# Fitting a nanobody to an Lrp/AsnC family regulator

The starting design is a 122-residue nanobody set against helices and strands of an Lrp/AsnC family transcriptional regulator from Thermoprotei.

Target: MSKLVESYILILVETGKEYEVAEEIKRIKGVEDVLITYGIYDIVVKVETESLEKLNEIVTRIRRIPGVRQTTTLVGVGV

Starting nanobody: QVQLVESGGGLVQAGGSLRLSCAASGSIFGIFSMGWYRQAPGKQRELVAVIFISGSTKYADSVEGRSTISSDNAKNTVYLQLSSLKPEDTAVYYCNALRLATSPFGPDYEYWGQGTQVTVSS

Here is the predicted structure of the unmutated complex.
């Protein structure tokens, strides 16, 4: 299906929580890749979902993981 | 900035019904997905129902068939109608608003109300 929604979620976490949070994120259905990064953001997550509603659910679940401070969701517009 | 105020909670007998209201102090429709969560003593906060920007809805299995989330744009208010209430539905119910980043200048935004107690007696 060419109708999947591709998104990246940029995450800030409490210092020292990067690996624990990344491991929890990997377990979420729809998460394609999880990368702990250097720079302004701590974790970058690639997601593919069948809808914006499913994306909303994933972001909501990430935000409930202990140690997550902030999310920024970049929704793809297709290329 | 959005402020959310819940109302409509209270004590009700099993089998009864309640309508919870969430009044917002700022524009929410077309911008935020709106949801209801609940937290019973000693348990994690759990989803009850969500209404997305599109108008689509989703319900937790535990309340599907017994609940309806709806909105009144003119009153800037979201409702949760609960029916066939059970003692297991006893919890503090929270209204939630979530906006995914739609602007290059900000993160996702999330707001919570202070909660309204629902107590279902047997």

Numbering is sequential along each chain, without antibody conventions. The nanobody's CDR1 and CDR2 meet the target's helical residues Glu53, Asn56 and Glu57, while CDR3 spans the strand at Gln70 to Thr73 and helical Arg63 and Arg64.

All structures and effects here are computed, and none is confirmed by experiment. Mutations always belong to the nanobody, and each design is compared with the baseline, the best so far.

## CDR2 and CDR3 across helix and strand

Problem: What do Phe52Gly, Leu100Phe and Asp108Leu do together?

Solution: The predicted effect is strongly negative, with no reliable pose. Glycine removes a ring lying against target Glu53, Asn56 and Glu57, and leucine cannot reproduce Asp108's side-chain hydrogen bonds to the target strand. Position 100 also grows, so no single cause stands out.

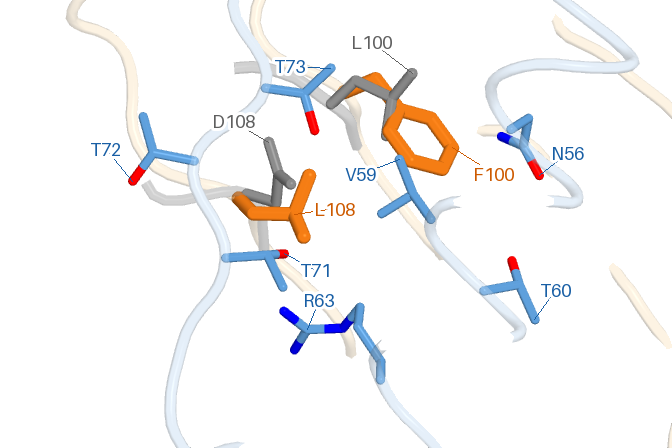
Asp108Leu and Leu100Phe overlaid on the baseline pose near target Val59, Thr71 and Thr73, with old side chains gray, new ones orange and target residues blue. Throughout, dashed lines are the polar contacts of just the one model drawn; the text follows the consensus of the predictions, so the two can differ.

Problem: How does Leu100Phe fare with Asn96Leu?

Solution: Again the predicted effect is strongly negative and the pose uncertain. In CDR3, Asn96 only grazes target Arg64, while Leu100 nestles against target Leu55, Val59 and Thr73. A ring may crowd that patch, but neither mutation is isolated.

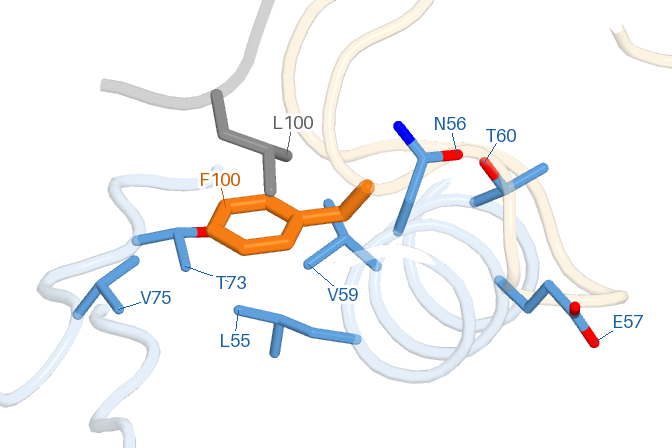
Leu100Phe overlaid on the baseline pose near target Leu55, Val59 and Thr73.

Problem: What follows from Ser54Lys with Leu100Ile?

Solution: The predicted effect is negative. Isoleucine keeps leucine's partners and adds target Asn56. Lysine, despite its complementary charge, only brushes target Glu53, where serine makes a hydrogen bond. That loss may contribute.

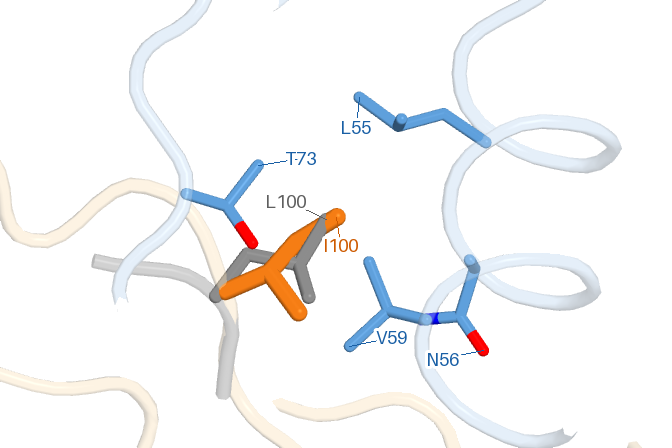
Leu100Ile beside target Leu55, Asn56, Val59 and Thr73.

Problem: What does Lys58Ser do in CDR2?

Solution: Its predicted effect is strongly negative. Serine rests against target Glu53, giving up a salt bridge to target Glu57 that apparently outweighs lysine's closeness to target Lys54 here. The nanobody's Phe32 gains a contact, but Ser54 and Trp112 lose theirs.

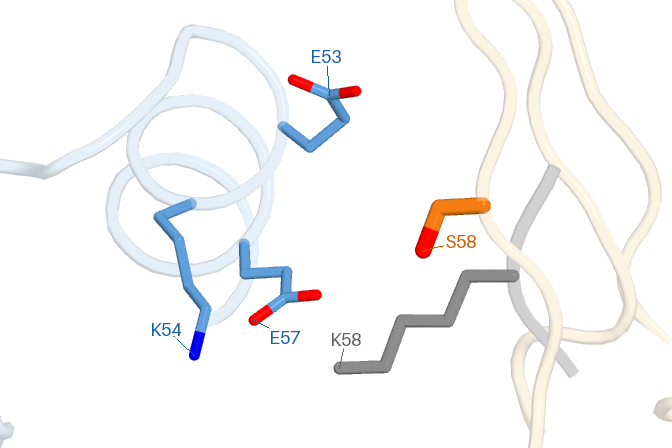
Lys58Ser with target Glu53, Lys54 and Glu57.

Problem: How does Gly106Glu in CDR3 compare?

Solution: The predicted effect is positive, and this becomes the baseline. Both residues merely skim target Thr72, so contacts do not explain the gain. Replacing flexible glycine may steady the loop.

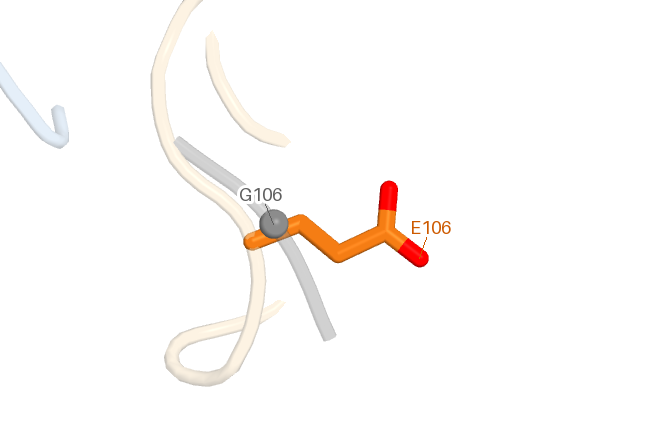
Gly106Glu, with no target residue close enough to draw.

Problem: With Glu106 in place, what does Lys58Ser do?

Solution: The predicted effect remains strongly negative. The salt bridge to target Glu57 goes, and serine finds no lasting partner. The nanobody's distant Glu110 and Trp112 lose packing against target Arg63 and Arg64, suggesting a shifted pose.

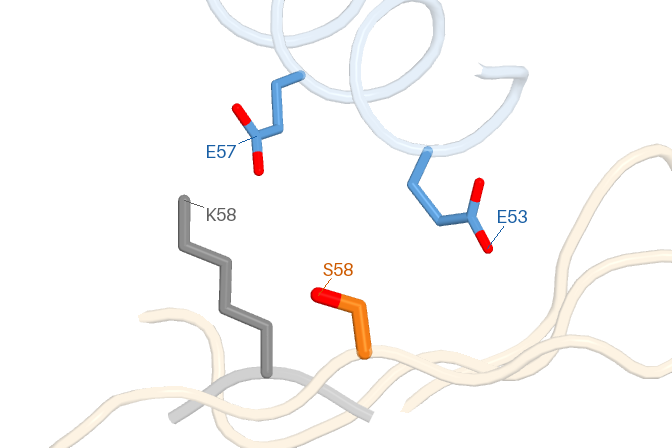
Lys58Ser near target Glu53 and Glu57.

## Charged positions and their neighbours

Problem: What comes of Pro104Gly, Asp108Ser and Glu110Phe in CDR3?

Solution: A strongly negative effect is predicted, without a dependable pose. Glycine probably loosens the loop, serine shortens the side chain bonding to target Thr71 and Thr73, and phenylalanine cannot form salt bridges with target Arg63 and Arg64. Any could contribute.

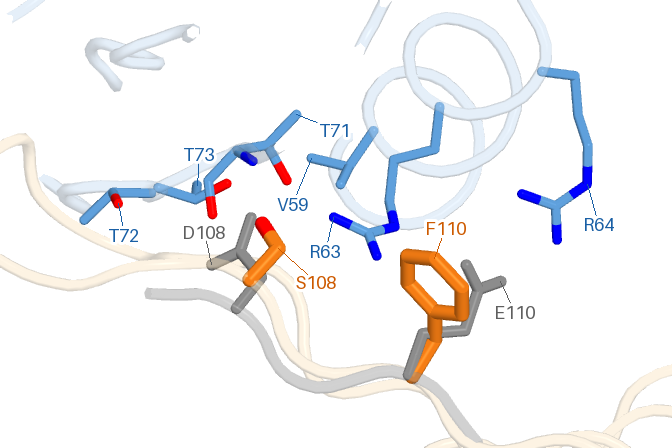
Asp108Ser and Glu110Phe overlaid on the baseline pose near target Arg63, Arg64, Thr71 and Thr73.

Problem: How does Ser54Asp fare?

Solution: The predicted effect is negative. Serine's hydrogen bond to target Glu53 disappears, and aspartate holds no stable contact. In this pose, the two acids plausibly repel.

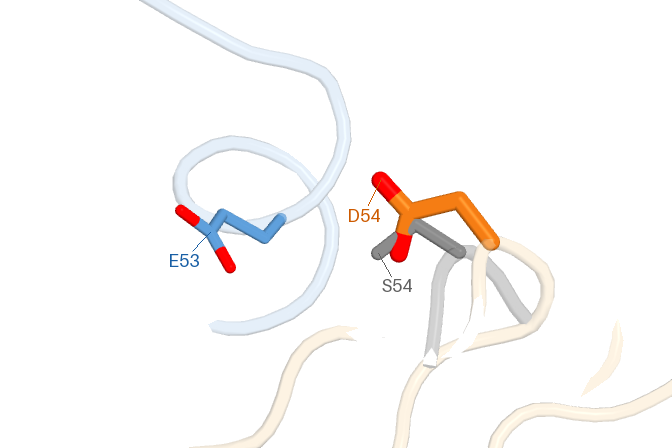
Ser54Asp near target Glu53.

Problem: What does Leu98Pro do in CDR3?

Solution: Its predicted effect is strongly negative. Proline settles against target Thr60, which leucine only grazes. The nanobody's Phe32 and Tyr37 gain contacts, but Ser33 loses its hydrogen bond to target Asn56, and Phe52 and Lys58 lose packing. Proline's constrained backbone may reposition the loops.

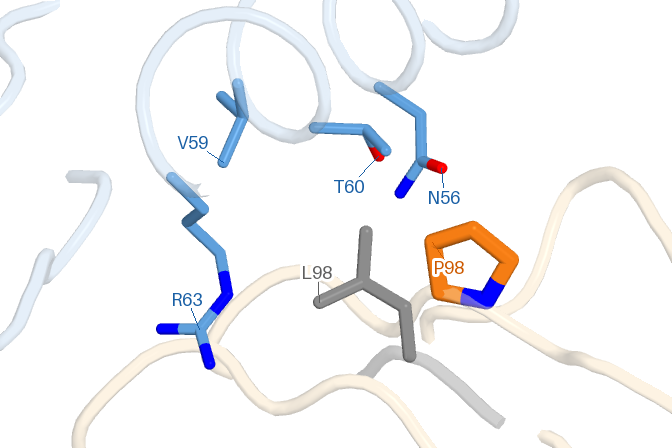
Leu98Pro with target Asn56, Val59, Thr60 and Arg63.

Problem: What about Lys58Met, Ala101Gly and Ser103Thr?

Solution: The predicted effect is strongly negative, and no trustworthy pose emerges. Methionine lacks the charge to pair with target Glu57. The other two mutations alter CDR3 residues lightly touching the target strand, and the individual effects cannot be separated.

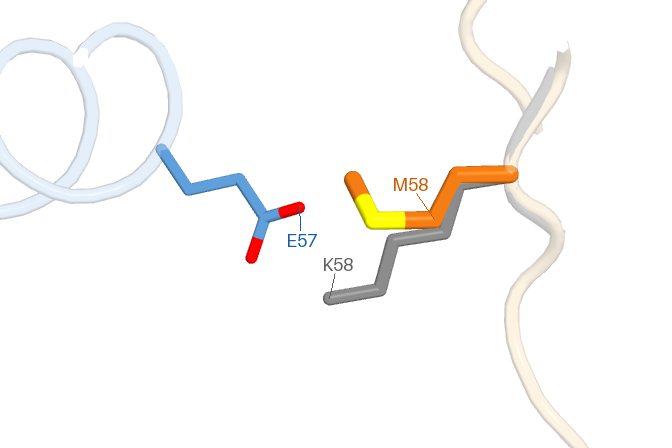
Lys58Met overlaid on the baseline pose near target Glu57.

## Side-chain size along the helix

Problem: How do Phe52Leu, Leu98Phe and Phe105Gly combine?

Solution: The predicted effect is neutral, so the baseline stays. Position 52 keeps only target Glu53, while the nanobody's Phe98 lies against target Asn56, Val59, Thr60 and Arg63. Its Gly105 skims the target, and framework Tyr37 hydrogen-bonds to target Arg64. Gains and losses may cancel.

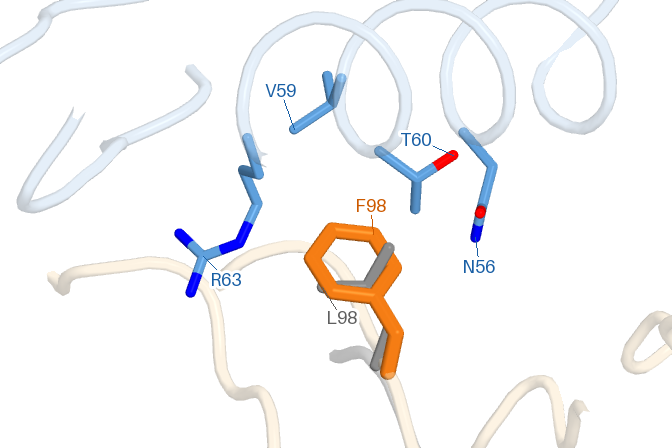
Leu98Phe against target Asn56, Val59, Thr60 and Arg63.

Problem: What do Phe52Val, Lys58Ser and Phe105Tyr do?

Solution: The predicted effect is positive, and all three join the baseline. Valine trades target Glu57 for target Leu52, Ser58 abandons the salt bridge, and Tyr105 has no stable contact. The nanobody's Phe32 now meets target Leu52 and Asn56, and its Tyr37 bonds to target Arg64. Its Ser54 loses the hydrogen bond, and Leu100 leaves the helix. The smaller valine may permit a seating that no longer needs lysine.

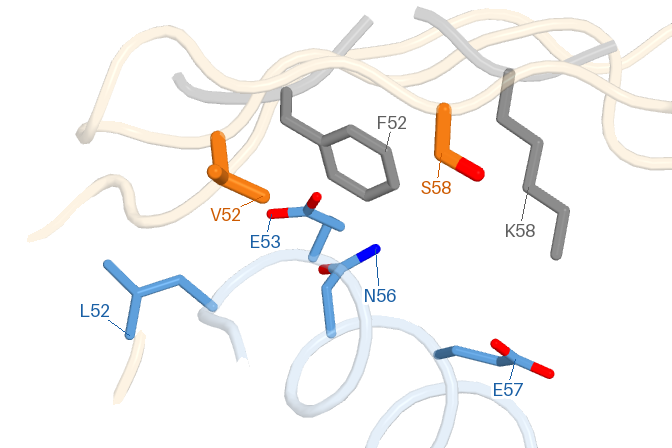
Phe52Val and Lys58Ser with target Leu52, Glu53, Asn56 and Glu57.

Problem: What follows from Leu98Tyr, Tyr109Glu and Glu110Tyr?

Solution: A strongly negative effect is predicted, with the pose unresolved. Position 98 grows beside target Val59, and the acid moves from 110, where it pairs with target Arg63 and Arg64, to marginal position 109. Lost salt bridges are a plausible but unisolated cause.

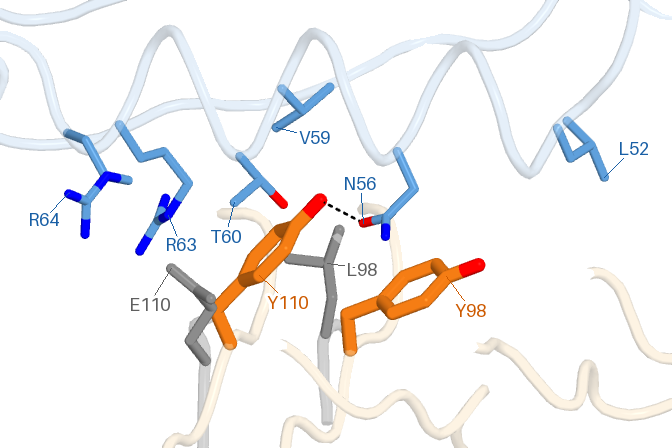
Glu110Tyr and Leu98Tyr near target Val59, Arg63 and Arg64.

Problem: How do Val52Lys and Leu98Trp fare?

Solution: Their predicted effect is strongly negative, leaving no credible pose. Lysine brings charge toward greasy target Leu52, and tryptophan adds bulk beside target Val59. Either may be responsible.

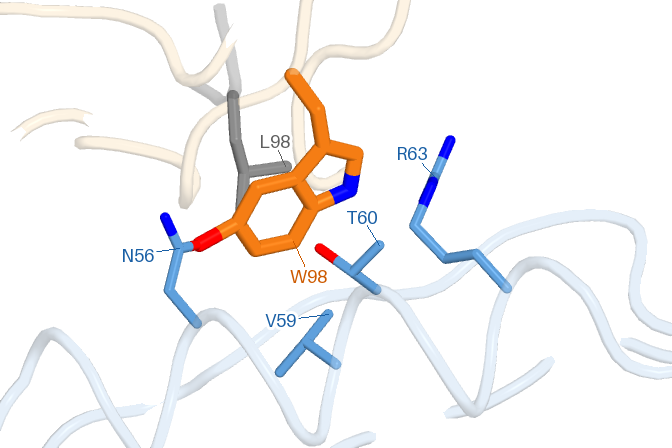
Leu98Trp near target Asn56, Val59, Thr60 and Arg63.

## The loops around the contact patch

Problem: What does Ser33Gly do in CDR1?

Solution: The predicted effect is negative. Without the hydroxyl, the hydrogen bond to target Asn56 goes, and the nanobody's Tyr37 also releases target Arg64. New contacts from its Leu47, Val50 and Ser58 apparently fail to compensate.

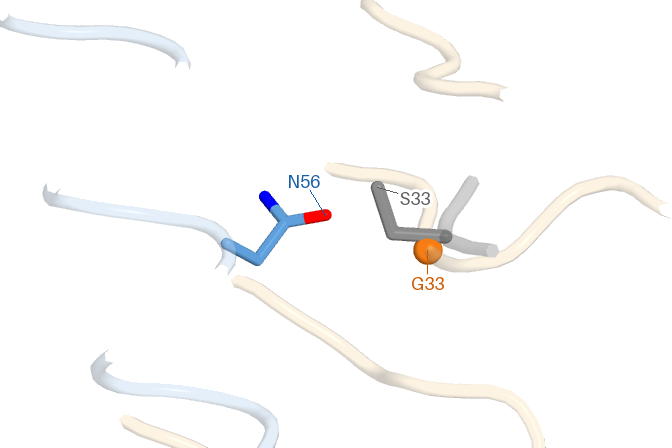
Ser33Gly beside target Asn56.

Problem: And Ser103Gly in CDR3?

Solution: The predicted effect is neutral, and serine stays. Neither residue touches the target consistently, so the hydroxyl seems dispensable.

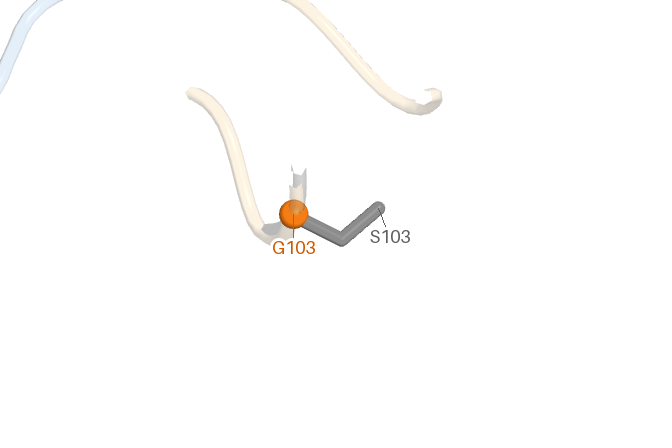
Ser103Gly, with no target residue within drawing range.

Problem: What happens with Val52Phe and Ser58Lys?

Solution: The predicted effect is negative. The salt bridge to target Glu57 and the nanobody's Leu100 helix contacts return, but its Phe32 and Tyr37 disengage. Since Tyr105 remains, this supports a benefit from Val52 and Ser58 as a pair.

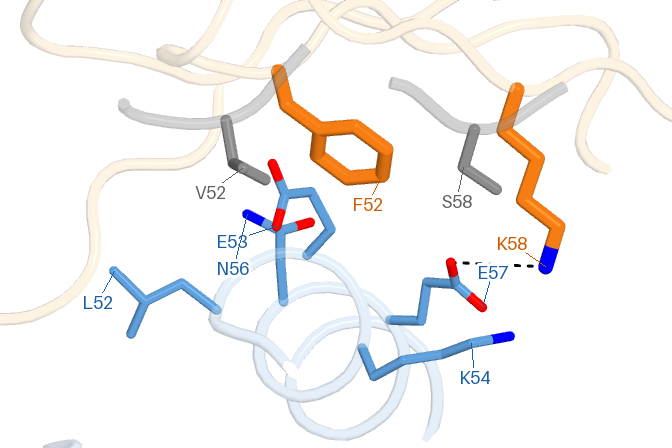
Val52Phe and Ser58Lys with target Leu52, Glu53, Lys54, Asn56 and Glu57.

Problem: What do Phe29Ser and Ser54Asp do together?

Solution: The predicted effect is positive, and both are kept. Position 29 in CDR1 has no lasting contact either way. Asp54 rests against target Leu52, and this time replaces no hydrogen bond, which may explain why it is tolerated. The nanobody's Ser58 bonds to target Glu53 and its Pro104 engages target Tyr41 and Leu74, while its Val52 leaves target Asn56. Neither mutation can take sole credit.

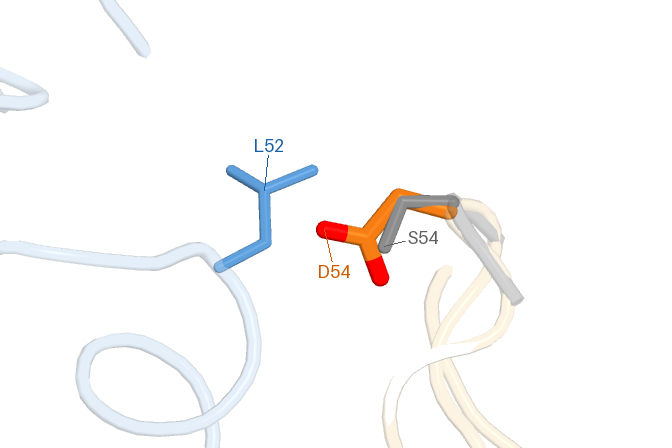
Ser54Asp against target Leu52.

## What this target wants

The best design carries Phe29Ser, Phe52Val, Ser54Asp, Lys58Ser, Phe105Tyr and Gly106Glu. It is predicted to be far better than the start, with a confidently modelled interface.

Final nanobody: QVQLVESGGGLVQAGGSLRLSCAASGSISGIFSMGWYRQAPGKQRELVAVIVIDGSTSYADSVEGRSTISSDNAKNTVYLQLSSLKPEDTAVYYCNALRLATSPYEPDYEYWGQGTQVTVSS

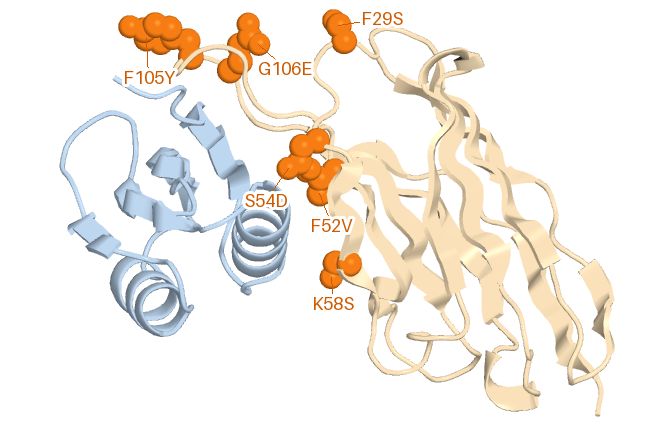
The final complex, with the target pale blue, the nanobody pale orange and mutated side chains as orange spheres.

Along the target strand, the predictions favor hydrogen bonding: the nanobody's Asp108 engages target Thr71 and Thr73, and its Glu106 makes a backbone bond with target Thr72. They favor an acid at nanobody position 110 facing target Arg63 and Arg64, with framework Tyr37 assisting. Positions 108 and 110 change only alongside others, so their importance is inferred.

On the helix, the predictions favor hydrophobic Phe32, Val52 and Ile53 from the nanobody around target Leu52, and small hydroxyl side chains at 33 and 58 for target Asn56 and Glu53. Moderately sized leucines at nanobody positions 98 and 100 cover target Val59 and Thr73.

They argue against glycine at nanobody position 33, proline at 98, and combinations that remove the acids at 108 or 110 or put phenylalanine at 100. Avoid choosing CDR2 residues one at a time: the predictions disfavor Ser58 and Asp54 singly alongside Phe52, yet both belong to the best design with Val52.